# Engineering a nanobody against a bacterial nucleotidyltransferase domain

The starting design was a nanobody (VHH) modelled against a bacterial polymerase beta nucleotidyltransferase domain-containing protein. All structures and binding outcomes here are computational estimates, and none was measured.

Target sequence: MNELHKIKQIIIRVLEKENFSCEEVILFGSRARKDFREDSDWDILVIVKEGLNHEQKKKLWYEIYTALHKEFPISSFDLILKSKSVYEEEKLVVNTISNEAYIEGIKL

Starting nanobody: EVQLVESGGGLVQAGGSLGLSCSASGLTFSDYFMGWYRQAPGKQREFVARILVGGTTYYADTVKGRFTISRDNAKNTVYLQMNSLKPEDTAVYYCSSKGYGTPAYWGQGTLVTVSS

Predicted starting complex, target first:
């Protein structure tokens, strides 16, 4: 559990530095289902309160990924950023990442 | 289509050195984190080294001080210089890339054999 807390704190710190507000961080995929291999990605959905355009998502992705790998250099992360409004629209739509995270994700 | 092609593998004596390279095509190379992983027979693939877009590097504890990762964005190439090689470094070495909005990409691998 200490790892997941550190992951969330790193993400919050980067978002705040860039003047964005964290709504939620959700672990999903095989690690949330507990059917993962040791080399499986950490599938992380980052939900941001503000709207995000493409350039903002790209910048935040690089900054968060960089900060996570500084702390967890062995781990592989699959980071998805979504605004709260997009997540709320998508979470009930089958075959979306938001739906997977909503159904079986673990809030960090 | 993204392609990662490793080269430079071979047979080397313990204590020796070997340089690997990985040529990338089909991606904007300067936008990608690049890395090296290895897989010894009967073992899971393990992390070796990573170099970020800005040039910051990370290494597995087992290779720190002996291996150096570097990149040349003009040549779309990432390198792994391996010094003070040990028999335990024997593995197939894989090049990997990760960028925004894409899955991780992997090369076919290059075999490094370190004889005692």

Numbering is sequential along each chain and follows no antibody scheme. The nanobody lay along a target helix running through His54 to His69, and reached the loop beyond it.

In CDR1, Asp31 formed a salt bridge with target Lys58, while Phe33 packed against target Trp61, Tyr62 and Tyr65. The CDR2 residues Arg50, Leu52, Val53 and Tyr58 covered the target from Tyr62 to Pro73, and framework Phe47 met target Pro73 and Ile74. CDR3 supplied Lys98 and Tyr100.

Each candidate was compared with the parent sequence, the best design up to that point. All mutations were in the nanobody.

## Lys98Leu and Tyr100Met

Together, Lys98Leu and Tyr100Met were predicted to impair binding. Lys98 had lain against target Trp61 and Tyr65 and paired with Asp78, while Tyr100 had packed against target His54, Lys57, Lys58 and Trp61. No reliable pose emerged, perhaps because of the lost charge, the lost ring or both.

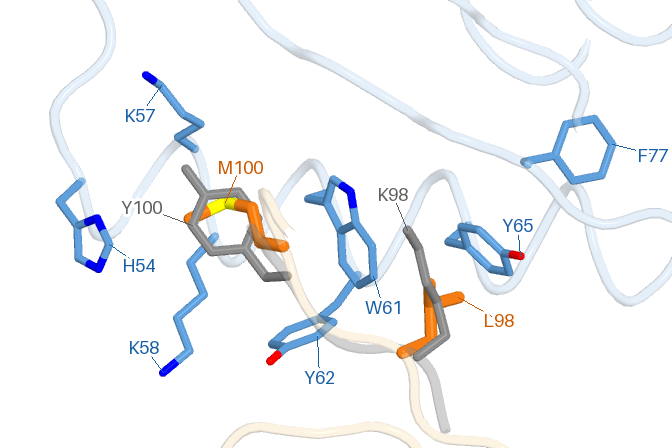
Lys98Leu and Tyr100Met near target Lys58, Trp61 and Tyr65, with old side chains gray, new ones orange and target residues blue. In every panel, a dashed line is a polar contact in that particular model; some don't hold up in repeat predictions, and the text doesn't count them.

## Asp31Glu and Tyr100Phe

With Asp31Glu and Tyr100Phe, predicted affinity was higher, and this candidate became the parent sequence. Glu31 kept the salt bridge to target Lys58, although a backbone hydrogen bond to target Tyr62 dropped out. Phe100 had the same neighbors as the tyrosine, suggesting that the hydroxyl was dispensable. These contacts did not explain the gain.

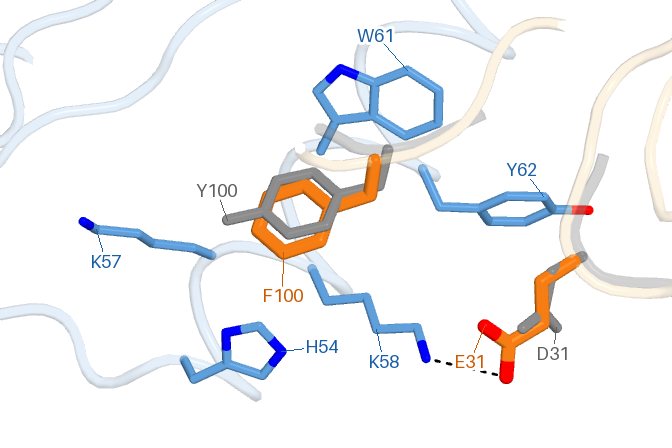
Asp31Glu and Tyr100Phe beside target Lys58, Trp61 and Tyr62.

## Phe33Tyr and Phe100Leu

The pairing of Phe33Tyr with Phe100Leu was predicted to be strongly deleterious, and its placement was uncertain. Both phenylalanines had touched target Trp61. A hydroxyl at 33 may have crowded the target's aromatic patch, or leucine at 100 may have covered too little of the helix.

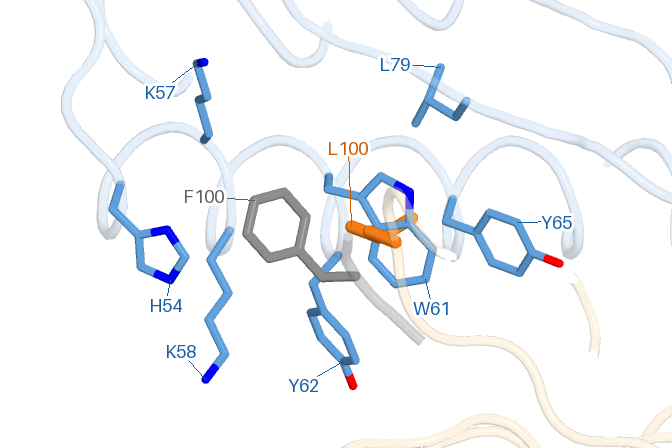
Phe100Leu, laid onto the parent's pose, near target His54, Lys57, Lys58 and Trp61.

## Gly99Tyr

Gly99Tyr, in CDR3, lowered predicted affinity. The glycine had only grazed target Trp61, and the candidate had no dependable binding mode. A bulky ring may not have fitted there, or the loop may have needed glycine's backbone freedom.

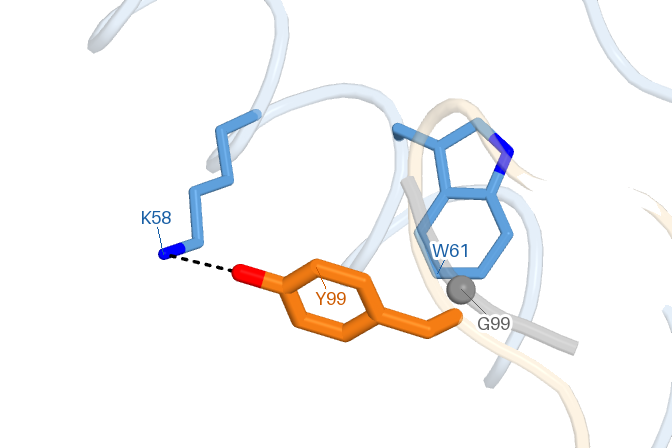
Gly99Tyr beside target Lys58 and Trp61.

## Phe33Val, Tyr58Glu and Phe100Trp

Combining Phe33Val, Tyr58Glu and Phe100Trp was predicted to impair binding severely. The mutations shrank the side chain facing target Tyr62 and Tyr65, removed a ring from target His69, Lys70 and Pro73, and enlarged the ring beside target Trp61. The complex was poorly defined, and no single mutation could be blamed.

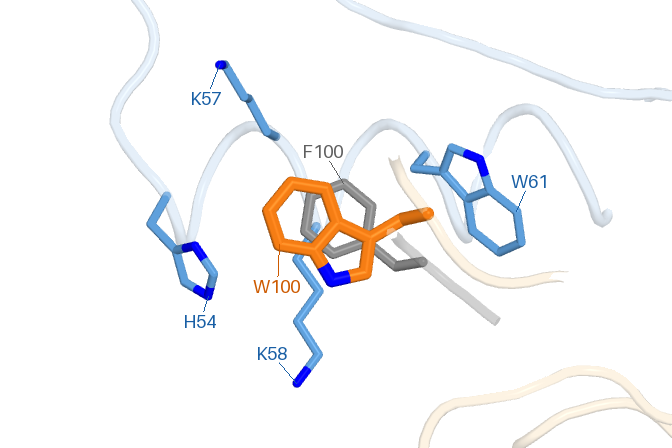
Phe100Trp near target His54, Lys57, Lys58 and Trp61.

## Phe33Ile and Gly99Gln

Phe33Ile with Gly99Gln was predicted to be damaging, and yielded no convincing complex. Branched isoleucine could not offer target Trp61, Tyr62 and Tyr65 a flat face, while glutamine added bulk to the CDR3 loop. Either might have mattered.

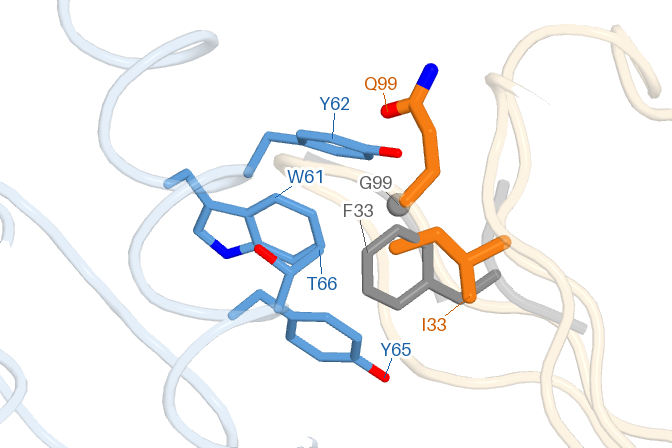
Phe33Ile and Gly99Gln near target Trp61, Tyr62 and Tyr65.

## Leu52Arg

Predicted affinity was much lower with Leu52Arg. Leucine had rested on target Thr66, whereas the arginine candidate could not be placed reliably. A long, positive side chain may have been unwelcome near the lysine-rich helix and the nanobody's own Arg50.

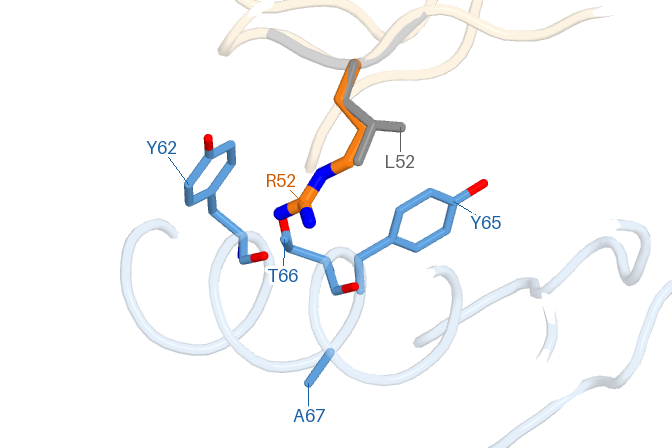
Leu52Arg, laid onto the parent's pose, near target Tyr62, Tyr65 and Thr66.

## Phe33Met, Gly54Gln and Tyr58Asp

The set of Phe33Met, Gly54Gln and Tyr58Asp was predicted to be deleterious. Gly54, in CDR2, had made no steady target contact, but the other mutations each took a ring out of the interface. With the resulting pose uncertain, lost packing was only a plausible cause.

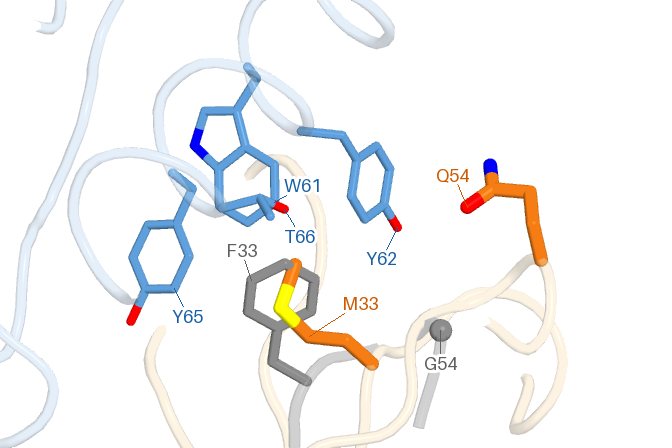
Phe33Met and Gly54Gln, shown with target Trp61, Tyr62, Tyr65 and Thr66.

## Glu31Phe, Gly54Met and Gly99Met

Introducing Glu31Phe, Gly54Met and Gly99Met was predicted to be highly damaging. The candidate gave up the acid paired with target Lys58, along with two flexible glycines. Its added hydrophobic surface brought no well-defined binding mode.

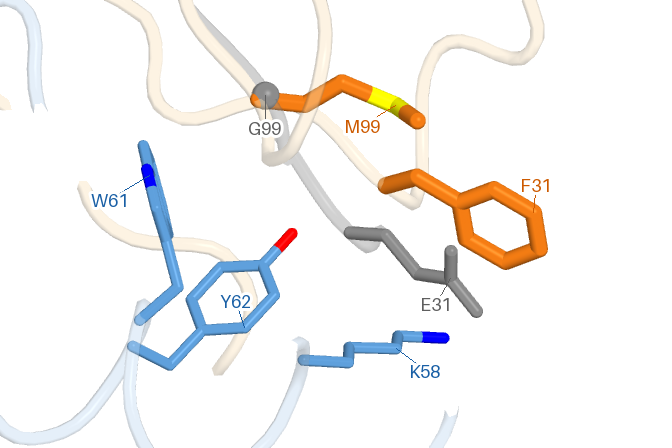
Glu31Phe and Gly99Met near target Lys58, Trp61 and Tyr62.

## Phe33Leu

On its own, Phe33Leu was predicted to impair binding, and its position on the target was unresolved. Because leucine is also hydrophobic, the result suggested that target Trp61, Tyr62 and Tyr65 favored the size and flat shape of the phenyl ring.

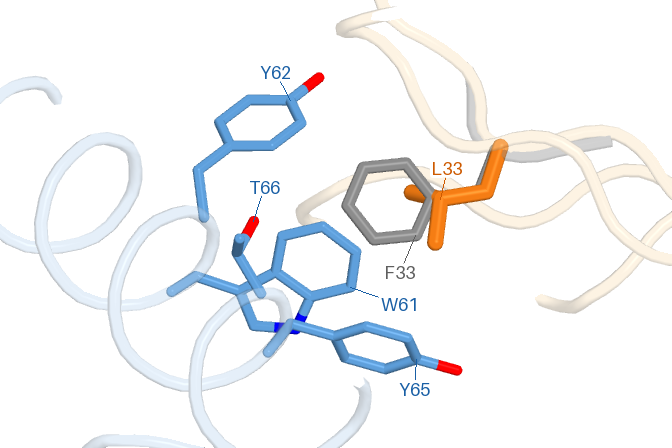
Phe33Leu beside target Trp61, Tyr62 and Tyr65.

## Glu31Phe

As a single mutation, Glu31Phe was predicted to be deleterious. Phenylalanine could not replace the salt bridge to target Lys58, and no trustworthy pose was found. Charge pairing appeared more useful here than nonpolar contact.

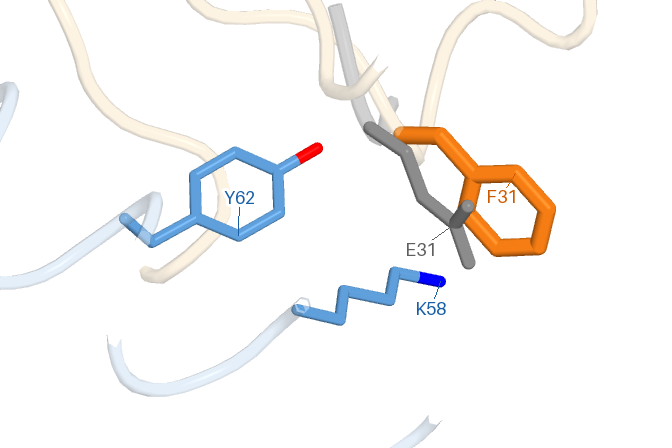
Glu31Phe beside target Lys58 and Tyr62.

## Glu31Trp

Glu31Trp reduced predicted affinity and left the complex ill-defined. Tryptophan can stack against a lysine's positive charge, but evidently did not make up for the acid facing target Lys58.

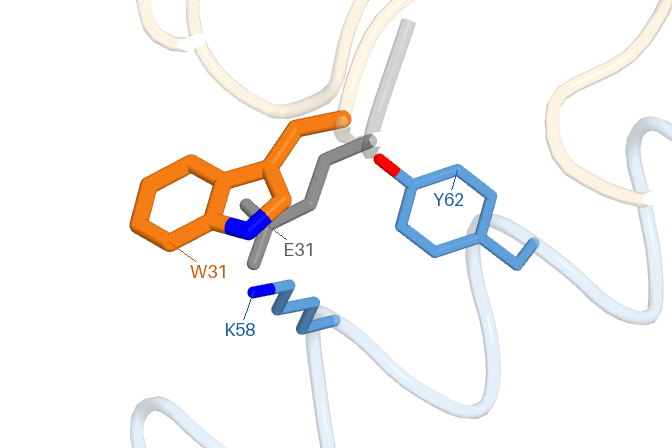
Glu31Trp beside target Lys58 and Tyr62.

## Ala104Arg

Ala104Arg, in CDR3, was predicted to improve binding greatly and was carried into the parent sequence. Alanine had made no lasting target contact. Arginine reached far enough to form a salt bridge with target Asp41 and a hydrogen bond with target Tyr65.

Elsewhere, framework Arg45 gained a salt bridge to target Asp39, Lys98 packed against target Asp78, and Arg50 exchanged its hydrogen bond to target His69 for one to Ser76. The gain probably came from extending the interface onto the target's acidic loop.

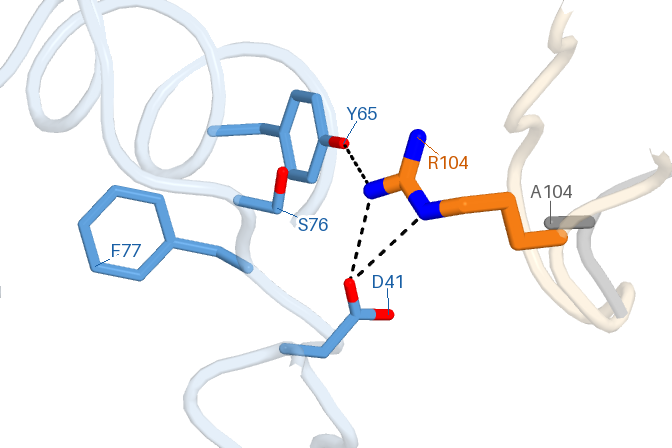
Ala104Arg near target Asp41, Tyr65 and Ser76.

## Phe33Leu, Arg50Lys and Gly99Glu

Predicted affinity fell sharply with Phe33Leu, Arg50Lys and Gly99Glu, and no credible pose remained. Arg50 had packed on target His69 and hydrogen-bonded to Ser76 and the backbone of Pro73 and Ser75, a network that lysine's single amino group would struggle to match. However, Phe33Leu had already been unfavorable alone and Gly99 also changed, so the cost of lysine was unknown.

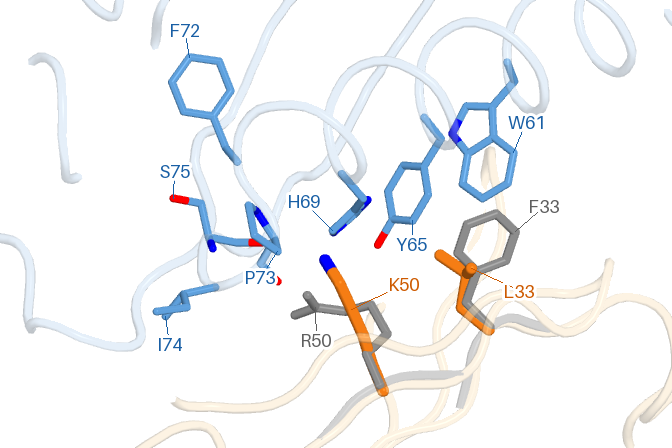
Arg50Lys and Phe33Leu, laid onto the parent's pose, near target Tyr65, His69, Pro73 and Ser75.

## Leu52Gln, Phe100Gly and Arg104Phe

The combination of Leu52Gln, Phe100Gly and Arg104Phe was predicted to be very damaging. It made the residue on target Thr66 polar, removed the ring beside target Trp61, and abolished the charge facing target Asp41. The two CDR3 losses seemed the likelier reasons that the candidate found no clear placement.

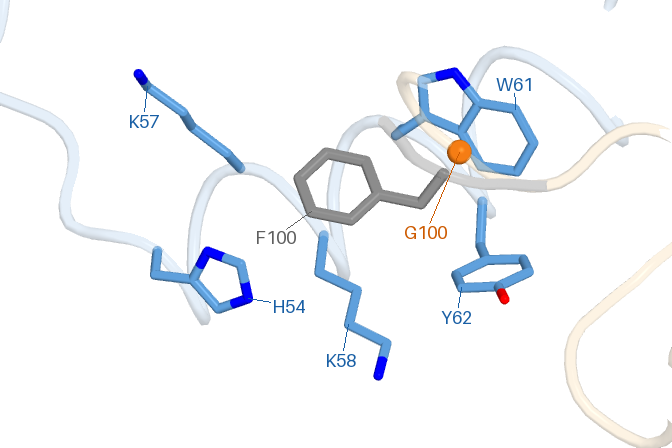
Phe100Gly, laid onto the parent's pose, near target His54, Lys57, Lys58 and Trp61.

## Leu52Glu, Val53Pro and Tyr58Gln

Jointly, Leu52Glu, Val53Pro and Tyr58Gln were predicted to be beneficial, and all three entered the parent sequence. Glu52 still packed on target Thr66, and Pro53 on target Tyr62. Gln58 kept the contact with target Pro73 but not those with His69 and Lys70. Phe33 regained contact with target Trp61 and framework Gln44 met target Glu38, while Arg50 lost its hydrogen bond to target Ser76.

Proline may have stiffened CDR2, or glutamate may have suited the basic helix, but the contributions could not be separated.

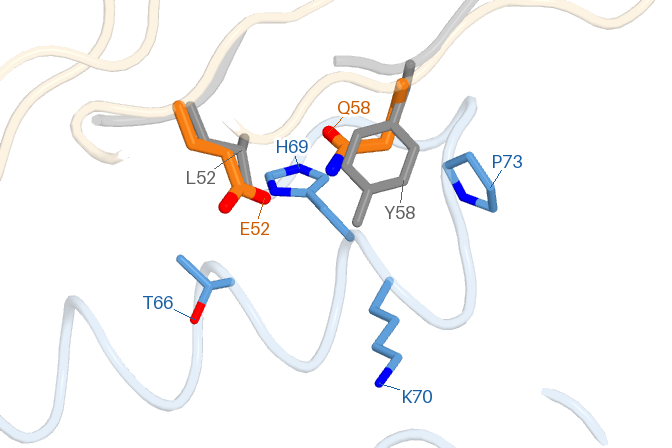
Leu52Glu and Tyr58Gln near target Thr66, His69, Lys70 and Pro73.

## Phe100Asn and Arg104Ile

Phe100Asn with Arg104Ile was predicted to be strongly deleterious, leaving the binding mode undetermined. Small, polar asparagine was probably a poor substitute for the ring against the target helix, and isoleucine could form neither of arginine's bonds to target Asp41 and Tyr65.

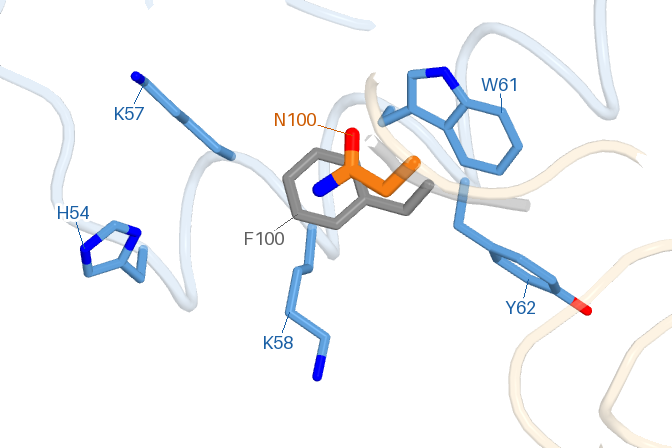
Phe100Asn near target His54, Lys57, Lys58 and Trp61.

## What the predictions favor

The best design carried Asp31Glu, Leu52Glu, Val53Pro, Tyr58Gln, Tyr100Phe and Ala104Arg. It had a confidently modelled interface and much higher predicted affinity than the starting design.

Final nanobody: EVQLVESGGGLVQAGGSLGLSCSASGLTFSEYFMGWYRQAPGKQREFVARIEPGGTTQYADTVKGRFTISRDNAKNTVYLQMNSLKPEDTAVYYCSSKGFGTPRYWGQGTLVTVSS

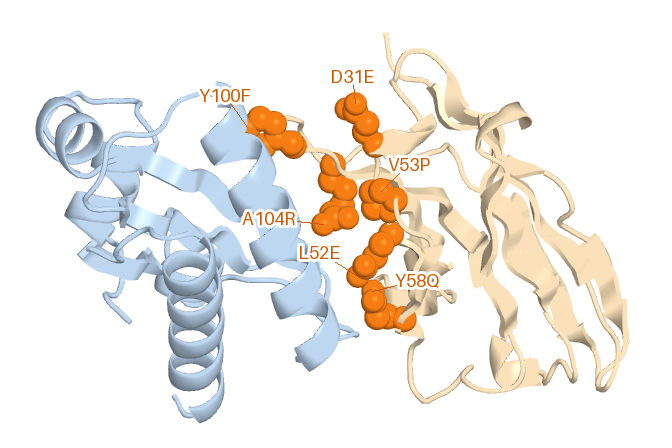
The final complex, with the target pale blue, the nanobody pale orange and the mutated side chains as orange spheres.

The predictions favor aromatic packing on the target helix, flanked by complementary charges. Nanobody Phe33 covers target Trp61, Tyr62, Tyr65 and Thr66, while Phe100 lies against target His54, Lys57, Lys58 and Trp61. An acid at nanobody position 31 pairs with target Lys58. Nanobody Arg104, Arg45 and Lys98 meet target Asp41, Asp39 and Asp78, respectively, with Arg104 the best-supported addition. Nanobody Arg50 bonds to the target backbone at Pro73 and Ser75, while positions 52, 53 and 58 accept glutamate, proline and glutamine as a set.

Single mutations argue against aromatic residues at nanobody position 31, leucine at 33, arginine at 52 and tyrosine at 99. The predictions also favor keeping Phe33, Gly99, Phe100 and Arg104 over every replacement tried, although most of those replacements were examined only in combination.